A minibinder against a winged helix-turn-helix protein from Halegenticoccus

The starting design was a 69-residue minibinder that laid a strand and a helix against its target, a winged helix-turn-helix domain-containing protein from Halegenticoccus, shown here as what may be a single domain. All structures and binding changes described here are computational predictions, not experimental observations.

Target sequence: MTRKWDPNGVFDVLADPHVRRILVETRAKRRSVKDLSRICDGSESSIYRRVGVMATHGLLREETKVDREGHHYSVYEPNFETIEVRLNANQLLVTLRQADGSSSTFAEGPESIGGEL

Starting design: RRVIFRVIENGLYIEIVEDGDDDLTLIISLGDDSSDFSDPLVFFPHADSFDYLFRFFRRRRRRRRRRRQ

The two are predicted to dock like this:
């Protein structure tokens, strides 16, 4: 497990180049962790951690599939069309917007308050 | 509404827009190879464009927070 990757919210998650690659590749086709590991040249555990965090923040949606032998596995696809990030007082205001115009907005805690507005 | 900065990276579009009163919005969109997101209005400043945009947005946020003090 890599200690360095401990993001504090959607903005911090998007700063990771693996996350951005995952978004692009899952947009093209729904993909499993095994697929993404091969595509991104990363370990399955590293990719699994990233898709899990991304799903928790609403960036990916998960669909459970069942193979021919009855084994369950997940595939992922983007859960937004547009992301908007705005500064609002001491917080980042993040809006995830769907293609049909629906959206969800949430605030994220500040990265640092000292010496800031 | 004025676009200050725009980058494309492999089908992922990132813009920074100003909406009056020094308000900045970072907009991130998904696209494909043949979509309108391949628009010639997109600028490609360099290979580290995402890191630059995120640092730029963080710096503007920090400076603005100090002014309200």
């Amino acid at each position: 497990m890599t200690r360095k990757w401990d993001p504090n919210g959607v903005f911090d998650v998007l700063a990771d180049p693996h996350v951005r690659r995952i978004l692009v590749e899952t947009r093209a086709k729904r993909r499993s962790v095994k697929d993404l590991s091969r595509i991104c040249d990363g370990s399955e555990s590293s990719i699994y951690r990233r898709v899990g965090v991304m799903a928790t923040h609403g960036l990916l949606r998960e669909e459970t599939k069942v193979d021919r032998e009855g084994h369950h596995y997940s595939v992922y696809e983007p859960n937004f069309e547009t992301i908007e990030v705005r500064l609002n007082a001491n917080q980042l205001l993040v809006t995830l917007r769907q293609a049909d115009g629906s959206s969800s907005t949430f605030a994220e805690g500040p990265e640092s308050i000292g010496g800031e507005l | 509404r004025r676009v200050i900065f725009r980058v494309i990276e492999n089908g992922l579009y990132i813009e920074i827009v100003e909406d009056g009163d020094d308000d900045l919005t970072l907009i991130i969109s998904l696209g494909d190879d043949s979509s309108d997101f391949s628009d010639p209005l997109v600028f490609f400043p360099h290979a580290d464009s995402f890191d630059y945009l995120f640092r730029f947005f963080r710096r503007r946020r920090r400076r603005r927070r100090r002014r309200r003090q």

The binder's third strand ran alongside a target strand, with backbone hydrogen bonds from binder L26, I28 and L30 to target V85, I83 and E81, respectively. The binder's helix rested F54 and F57 against target F11, and farther along it R61 and R64 reached target L87. Binder E9, L12 and F50 gathered around target R20. This design was the first reference, meaning the best design so far, from which each mutant was made and against which it was judged.

The first mutant, I27V, was predicted to be neutral. Isoleucine at this position of the binder's pairing strand only grazed target T82, I83 and E84, and valine did the same. Both are branched side chains that suit a strand, and the missing methyl group apparently had little to do. The reference stayed as it was.

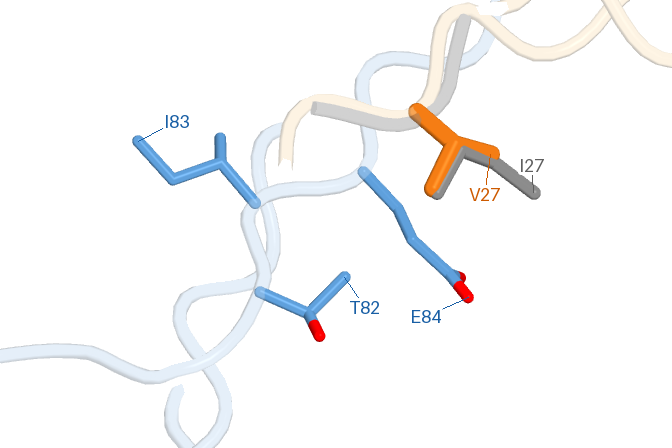
The I27V mutation beside target T82, I83 and E84, with the old side chain in gray, the new one in orange and target residues in blue. The close-ups each come from a single predicted structure, whose polar contacts are dashed; the description keeps to bonds found in a majority of the models.

Next door, I28Q was predicted to be severely harmful. Binder I28 had made a backbone hydrogen bond to target I83, and with glutamine the model could not place the binder with confidence. Glutamine can offer the same backbone bond, so the trouble presumably lay in bringing a polar amide into hydrophobic surroundings.

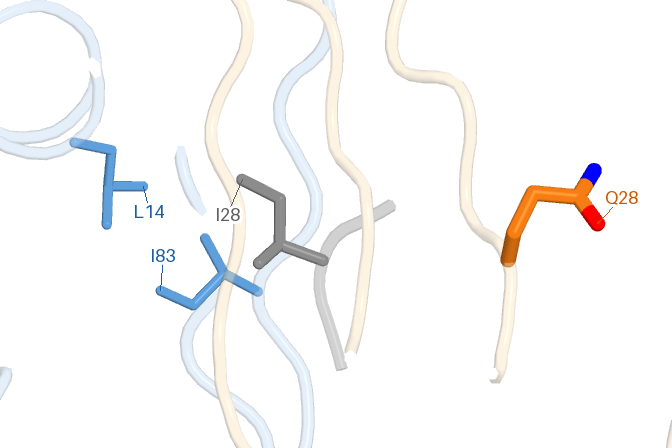
I28Q laid onto the reference pose, with target L14 and I83.

The mutant combining L12I, I28L and R64W was more likely to bind, by the model. On the binder's second strand, I12 lay against target R20 and V24 as leucine had. Binder L28 kept the backbone bond to target I83 and added packing against L14 and F80. In the helix, W64 retained arginine's contact with target L87, spread onto Q91 and L92, and hydrogen-bonded to the backbone of N88.

The pose also shifted. The strand pairing extended to a backbone bond between binder L24 and target L87, while binder I27 met target E84 and binder S29 hydrogen-bonded to target T82. Fuller packing and longer pairing could explain the gain, though no single mutation could be credited. This mutant became the reference.

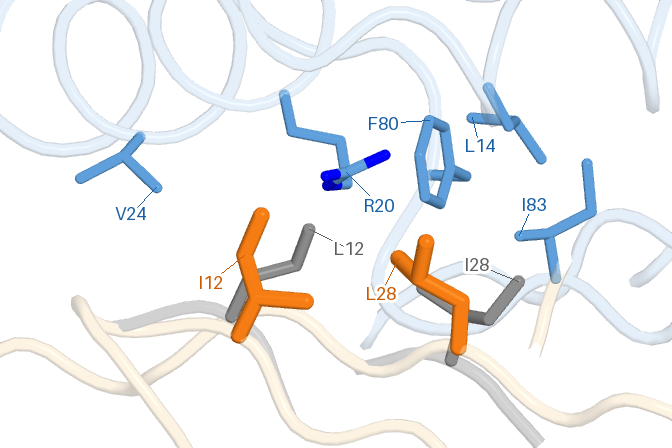
I28L and L12I, with target L14, R20, V24, F80 and I83.

L24A, near the start of the binder's pairing strand, was predicted to be deleterious. Alanine preserved the backbone bond to target L87, but the neighborhood changed. Binder D23 lost a salt bridge to target R86, and binder W64 gave up target N88 and Q91 while picking up A89. The leucine side chain may have helped to hold this end of the binder in shape.

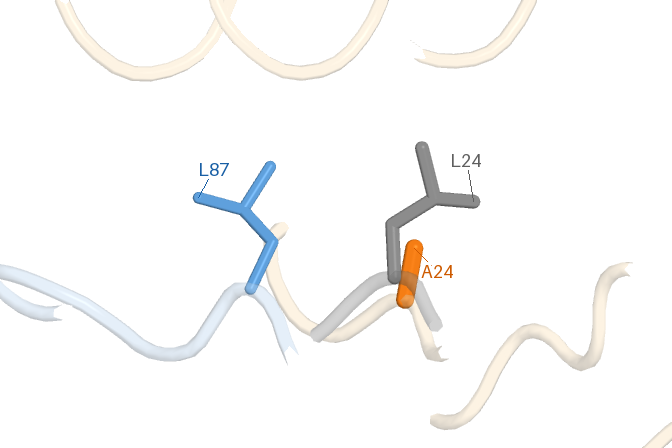
L24A, with target L87.

With L24E at the same position, the binder was far less likely to bind, by the model. Where leucine had paired with target L87, there was now no reliable pose to inspect. Taken with the alanine result, this suggested a need for hydrophobic bulk, with a charge tolerated even less than a small side chain.

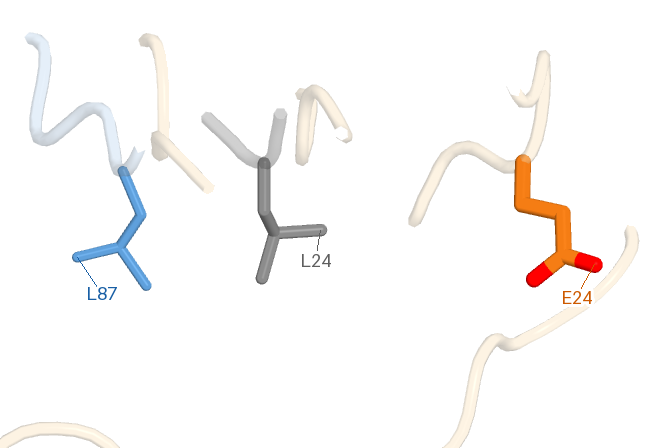
L24E laid onto the reference pose, with target L87.

The model also predicted L26Y to be very harmful. Binder L26 sat in the middle of the pairing strand, bonded through its backbone to target V85, and had lain against F11 in the starting design. The mutant gave no trustworthy complex. A rigid ring tipped with a hydroxyl may have been too large or too polar for that space.

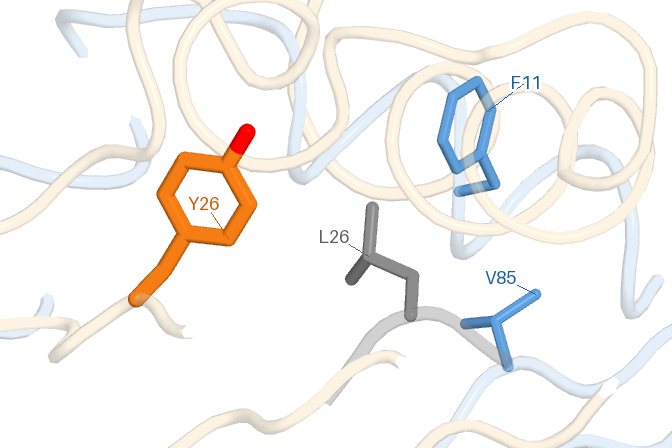
L26Y laid onto the reference pose, with target F11 and V85.

F50V, early in the binder's helix, was predicted to be helpful. Valine packed against target R20 just as phenylalanine had, and the only other change was that binder L28 lost touch with target L14. These contacts did not explain the improvement, although a smaller side chain may have fitted more easily beside the arginine. The mutation was carried into the new reference.

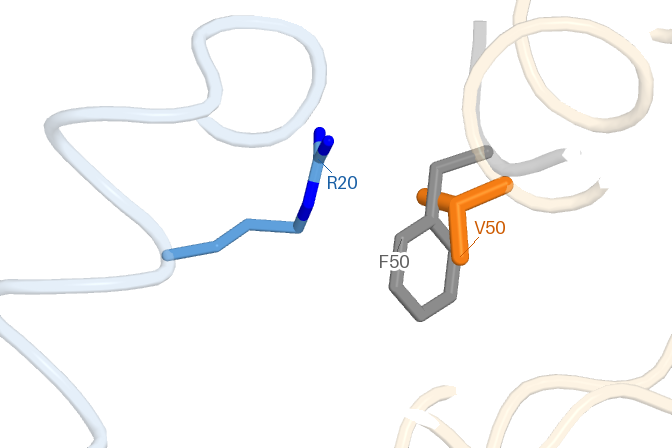
F50V, with target R20.

Farther along the helix, W64Q was predicted to be harmless, though no improvement. Glutamine kept the contact with target L87 but dropped tryptophan's packing on Q91 and L92 and its hydrogen bond to N88. Binder L28 also lost packing on target I83, and binder R61 lost contacts with target N8 and F11. The broad reach of tryptophan therefore seemed dispensable, a caution against crediting it for the earlier gain. The reference kept W64.

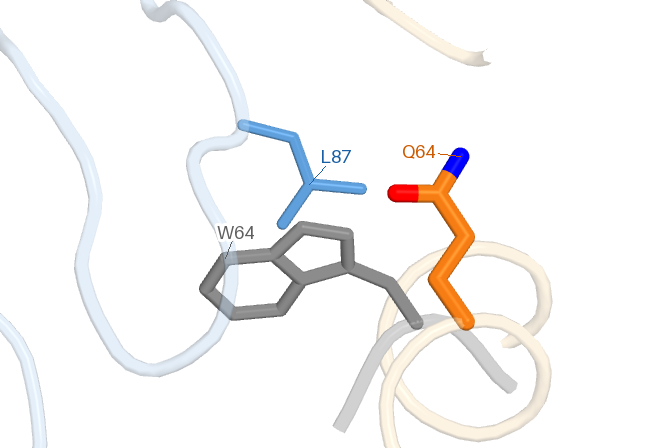
W64Q with target L87, the earlier binder laid onto the mutant's pose.

Together, L24M, D32N and F54L made the binder less likely to bind, by the model. Binder M24 maintained the backbone bond to target L87. In a binder loop, the uncharged N32 gave up aspartate's salt bridge to target R27. In the helix, F54 had covered target F11, L14, A15 and R20, whereas leucine reached only L14. Binder R65 gained a salt bridge to target E108, but that evidently did not compensate, and this mutant alone could not apportion the blame.

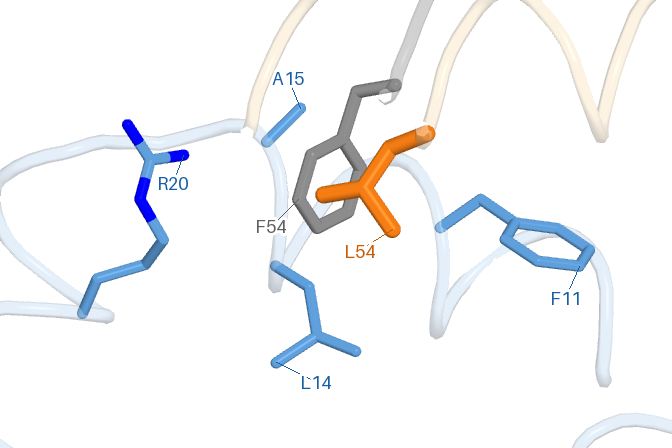
F54L from the combined mutant, with target F11, L14, A15 and R20.

F54L was then made on its own, and was predicted to be harmful. This time leucine touched target A15 and R20 but not F11 or L14, and binder I27 and L28 lost their packing on target E84 and I83. In both mutants, leucine covered only part of the patch that the flat phenyl ring had spanned. That shortfall could have been enough to account for the preceding result too.

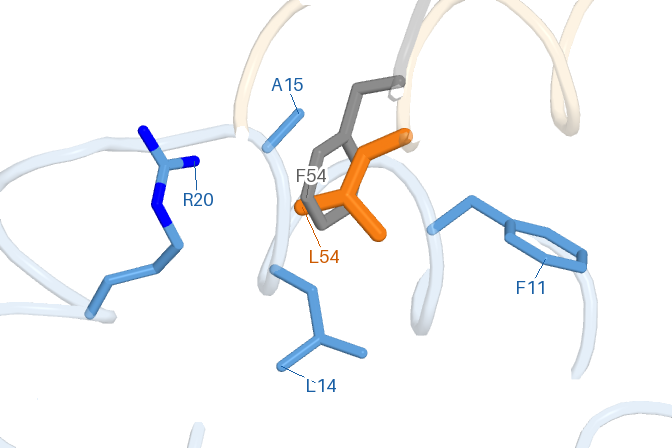
F54L alone, with target F11, L14, A15 and R20.

D22E, in the binder loop leading into the pairing strand, was predicted to be deleterious. Both acids merely brushed target L87, N88 and A89, and the one loss was the packing of binder R61 on target L92. The contacts offered little explanation. Aspartate often stabilizes turns, so the cost may have arisen within the binder.

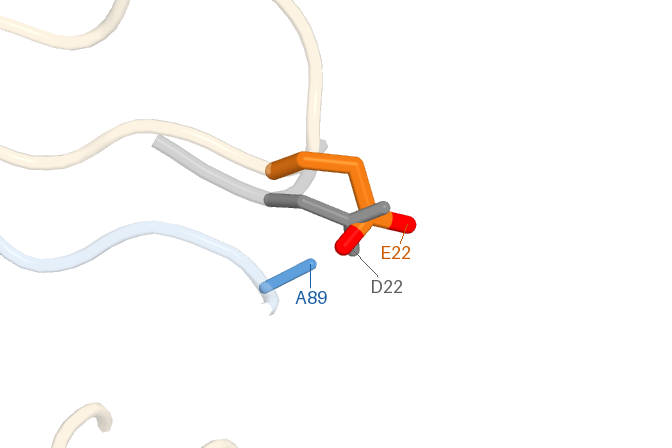
D22E, with target A89.

The combination of D32E, F57L and R68Q was likewise less likely to bind, by the model. Binder E32 kept the negative charge but not the salt bridge to target R27. In the helix, F57 had packed against target F11, V85 and L87, and leucine retained only F11. Near the binder's end, R68 had skimmed target A89, N90 and G109, and glutamine skimmed only N90.

Binder L26 gained packing on target F11 and V85, and binder L28 on target L14, while binder R58 lost F11. The smaller side chain at 57 and the broken salt bridge were both plausible causes, but neither was tested alone.

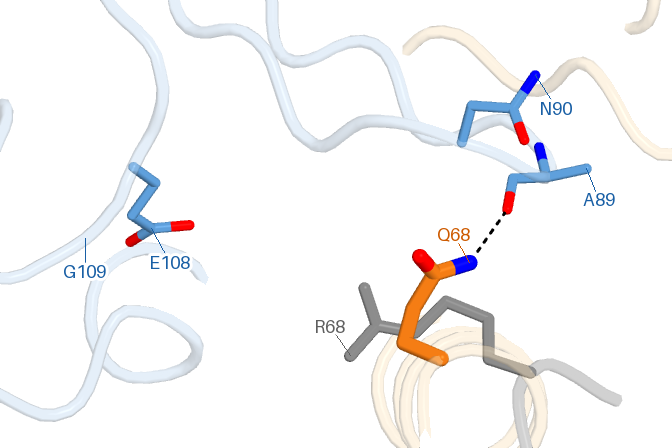
R68Q, with target A89, N90, E108 and G109.

Back on the pairing strand, L28Y was predicted to be strongly deleterious. Leucine had packed against target F80 and I83. Tyrosine kept F80 and the backbone bond to I83, and reached out to target L14, R20 and L23. Binder N10 gained a contact with target V24, but binder I12 came away from target R20, and binder R61 from target N8 and F11. The ring seemed to win its contacts by disturbing the fit elsewhere. Like glutamine before it, tyrosine pointed to a site suited to a medium-sized, purely hydrophobic side chain.

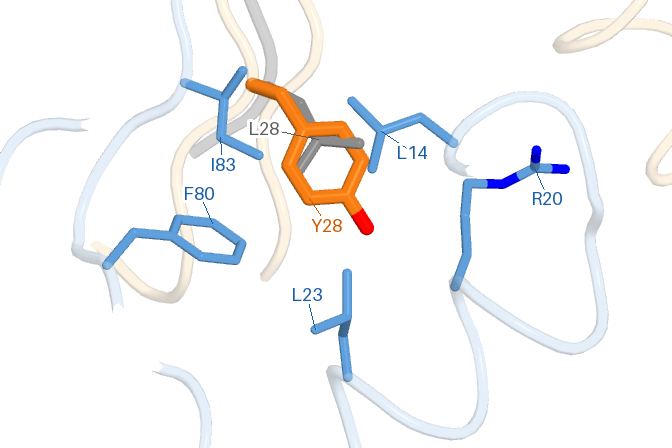
L28Y, with target L14, R20, L23, F80 and I83.

A mutant carrying D23N, T25Q and L26W was much less likely to bind, by the model. In the reference, binder D23 formed a salt bridge with target R86, binder T25 lay against that same arginine, and binder L26 paired with target V85. No dependable pose emerged for the mutant. Crowding by tryptophan would agree with the tyrosine result at 26, but the changes facing R86 could also have contributed.

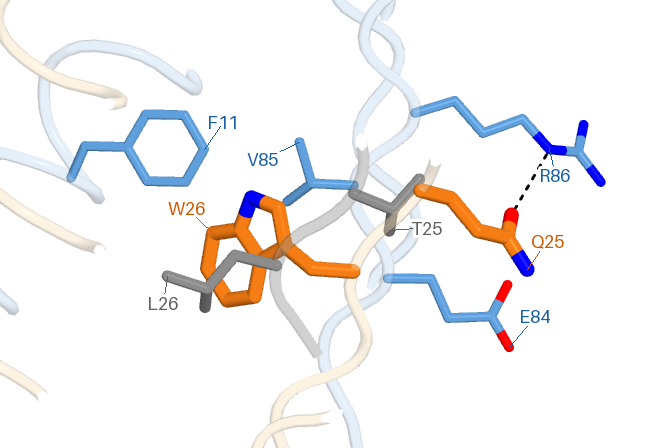
L26W and T25Q laid onto the reference pose, with target F11, E84, V85 and R86.

D22N, L30A and R68K, made together, were predicted to be very harmful. Binder D22 and R68 had only fringe contacts, around target A89. Binder L30, by contrast, nestled among target L23, R27, P78 and F80 and made a backbone bond to E81. The model found no convincing placement for the mutant. Emptying that pocket with alanine was the obvious suspect, although position 22 had already proved sensitive.

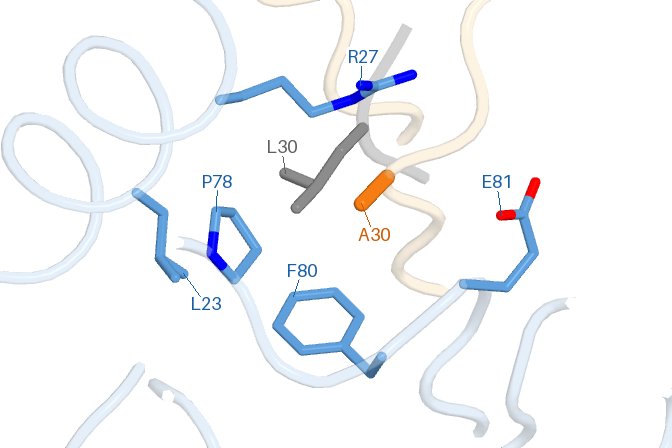
L30A laid onto the reference pose, with target L23, R27, P78, F80 and E81.

The prediction for L30M, F54I and F57M was also severely deleterious. These mutations replaced the binder's leucine in the pocket by target F80 and both of its phenyl rings over target F11, and the pose became uncertain. All the replacements were hydrophobic, which suggested that shape mattered as well as greasiness in at least one of these places.

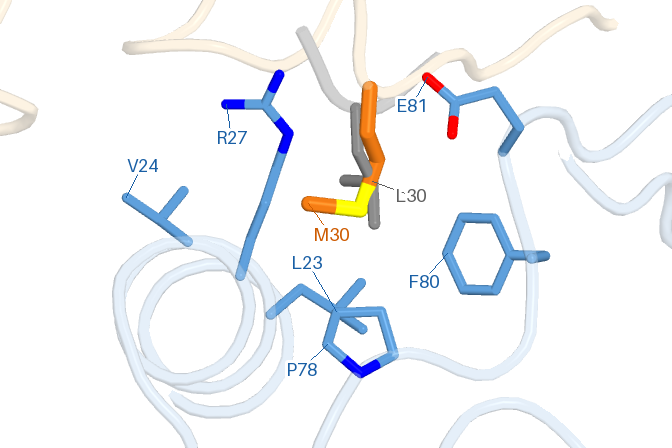
L30M laid onto the reference pose, with target L23, V24, R27, P78, F80 and E81.

In the binder's helix, V50T was predicted to be neutral. Threonine has nearly the shape of valine and packed against target R20 in the same way. Given the earlier gain from removing phenylalanine, compactness appeared to matter more here than strict hydrophobicity. Valine stayed in the reference.

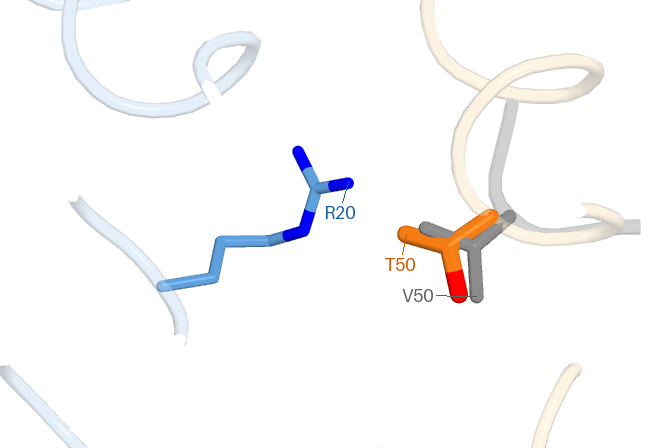
V50T, with target R20.

R61L, also in the helix, was predicted to be beneficial. Arginine had hydrogen-bonded to target N8, including its backbone, formed a salt bridge with target D12, and packed against F11, L87 and L92. Leucine gave up the polar interactions and kept all of that packing, while binder L26 regained its contact with target F11. The useful part of arginine had probably been its hydrocarbon stem, and leucine could fill the site without bringing a charge next to hydrophobic groups. This mutant became the reference.

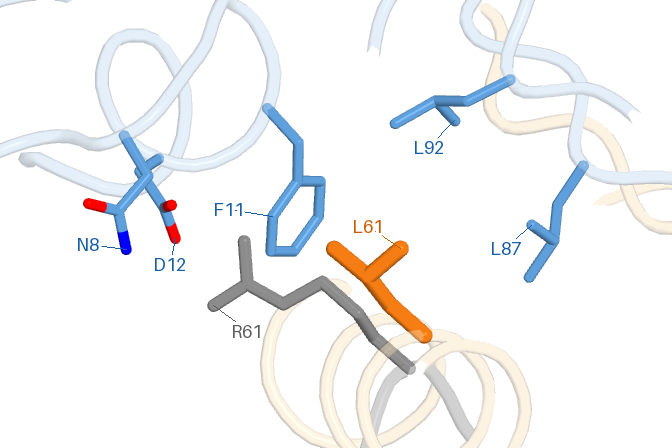
R61L, with target N8, F11, D12, L87 and L92.

That reference was the best design overall, carrying L12I, I28L, F50V, R61L and R64W. It had a confidently modelled interface and was predicted to be far more likely to bind than the starting design.

Final design: RRVIFRVIENGIYIEIVEDGDDDLTLILSLGDDSSDFSDPLVFFPHADSVDYLFRFFRRRLRRWRRRRQ

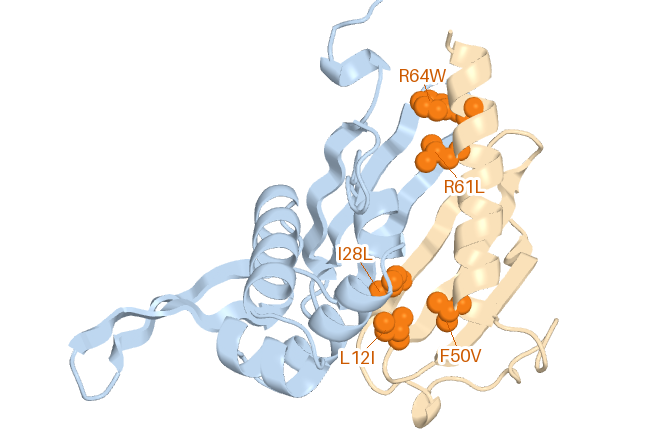
The whole final complex, with the target in pale blue, the binder in pale orange and the side chains that differ from the start as orange spheres.

For this target, the predictions favored a binder strand paired with the target's edge from E81 to L87, with leucines at binder positions 24, 26, 28 and 30. They disfavored alanine or glutamate at 24, tyrosine at 26, and glutamine or tyrosine at 28. Binder L30 filled the pocket by target P78 and F80, though it was only ever changed in combination.

On the binder's helix, the predictions favored phenylalanine over leucine at 54, spanning target F11, L14, A15 and R20, with a compact valine or threonine at 50 and leucine at 61 against target F11, L87 and L92. The evidence for keeping binder F57, and the salt bridges from binder D23 and D32 to target R86 and R27, came only from combined mutants. Aspartate was preferred to glutamate at binder position 22, while positions 27 and 64 allowed some latitude. Overall, the model favored hydrophobic side chains sized to their sites around the paired strand, and extra bulk or additional contacts were no guarantee of better predicted binding.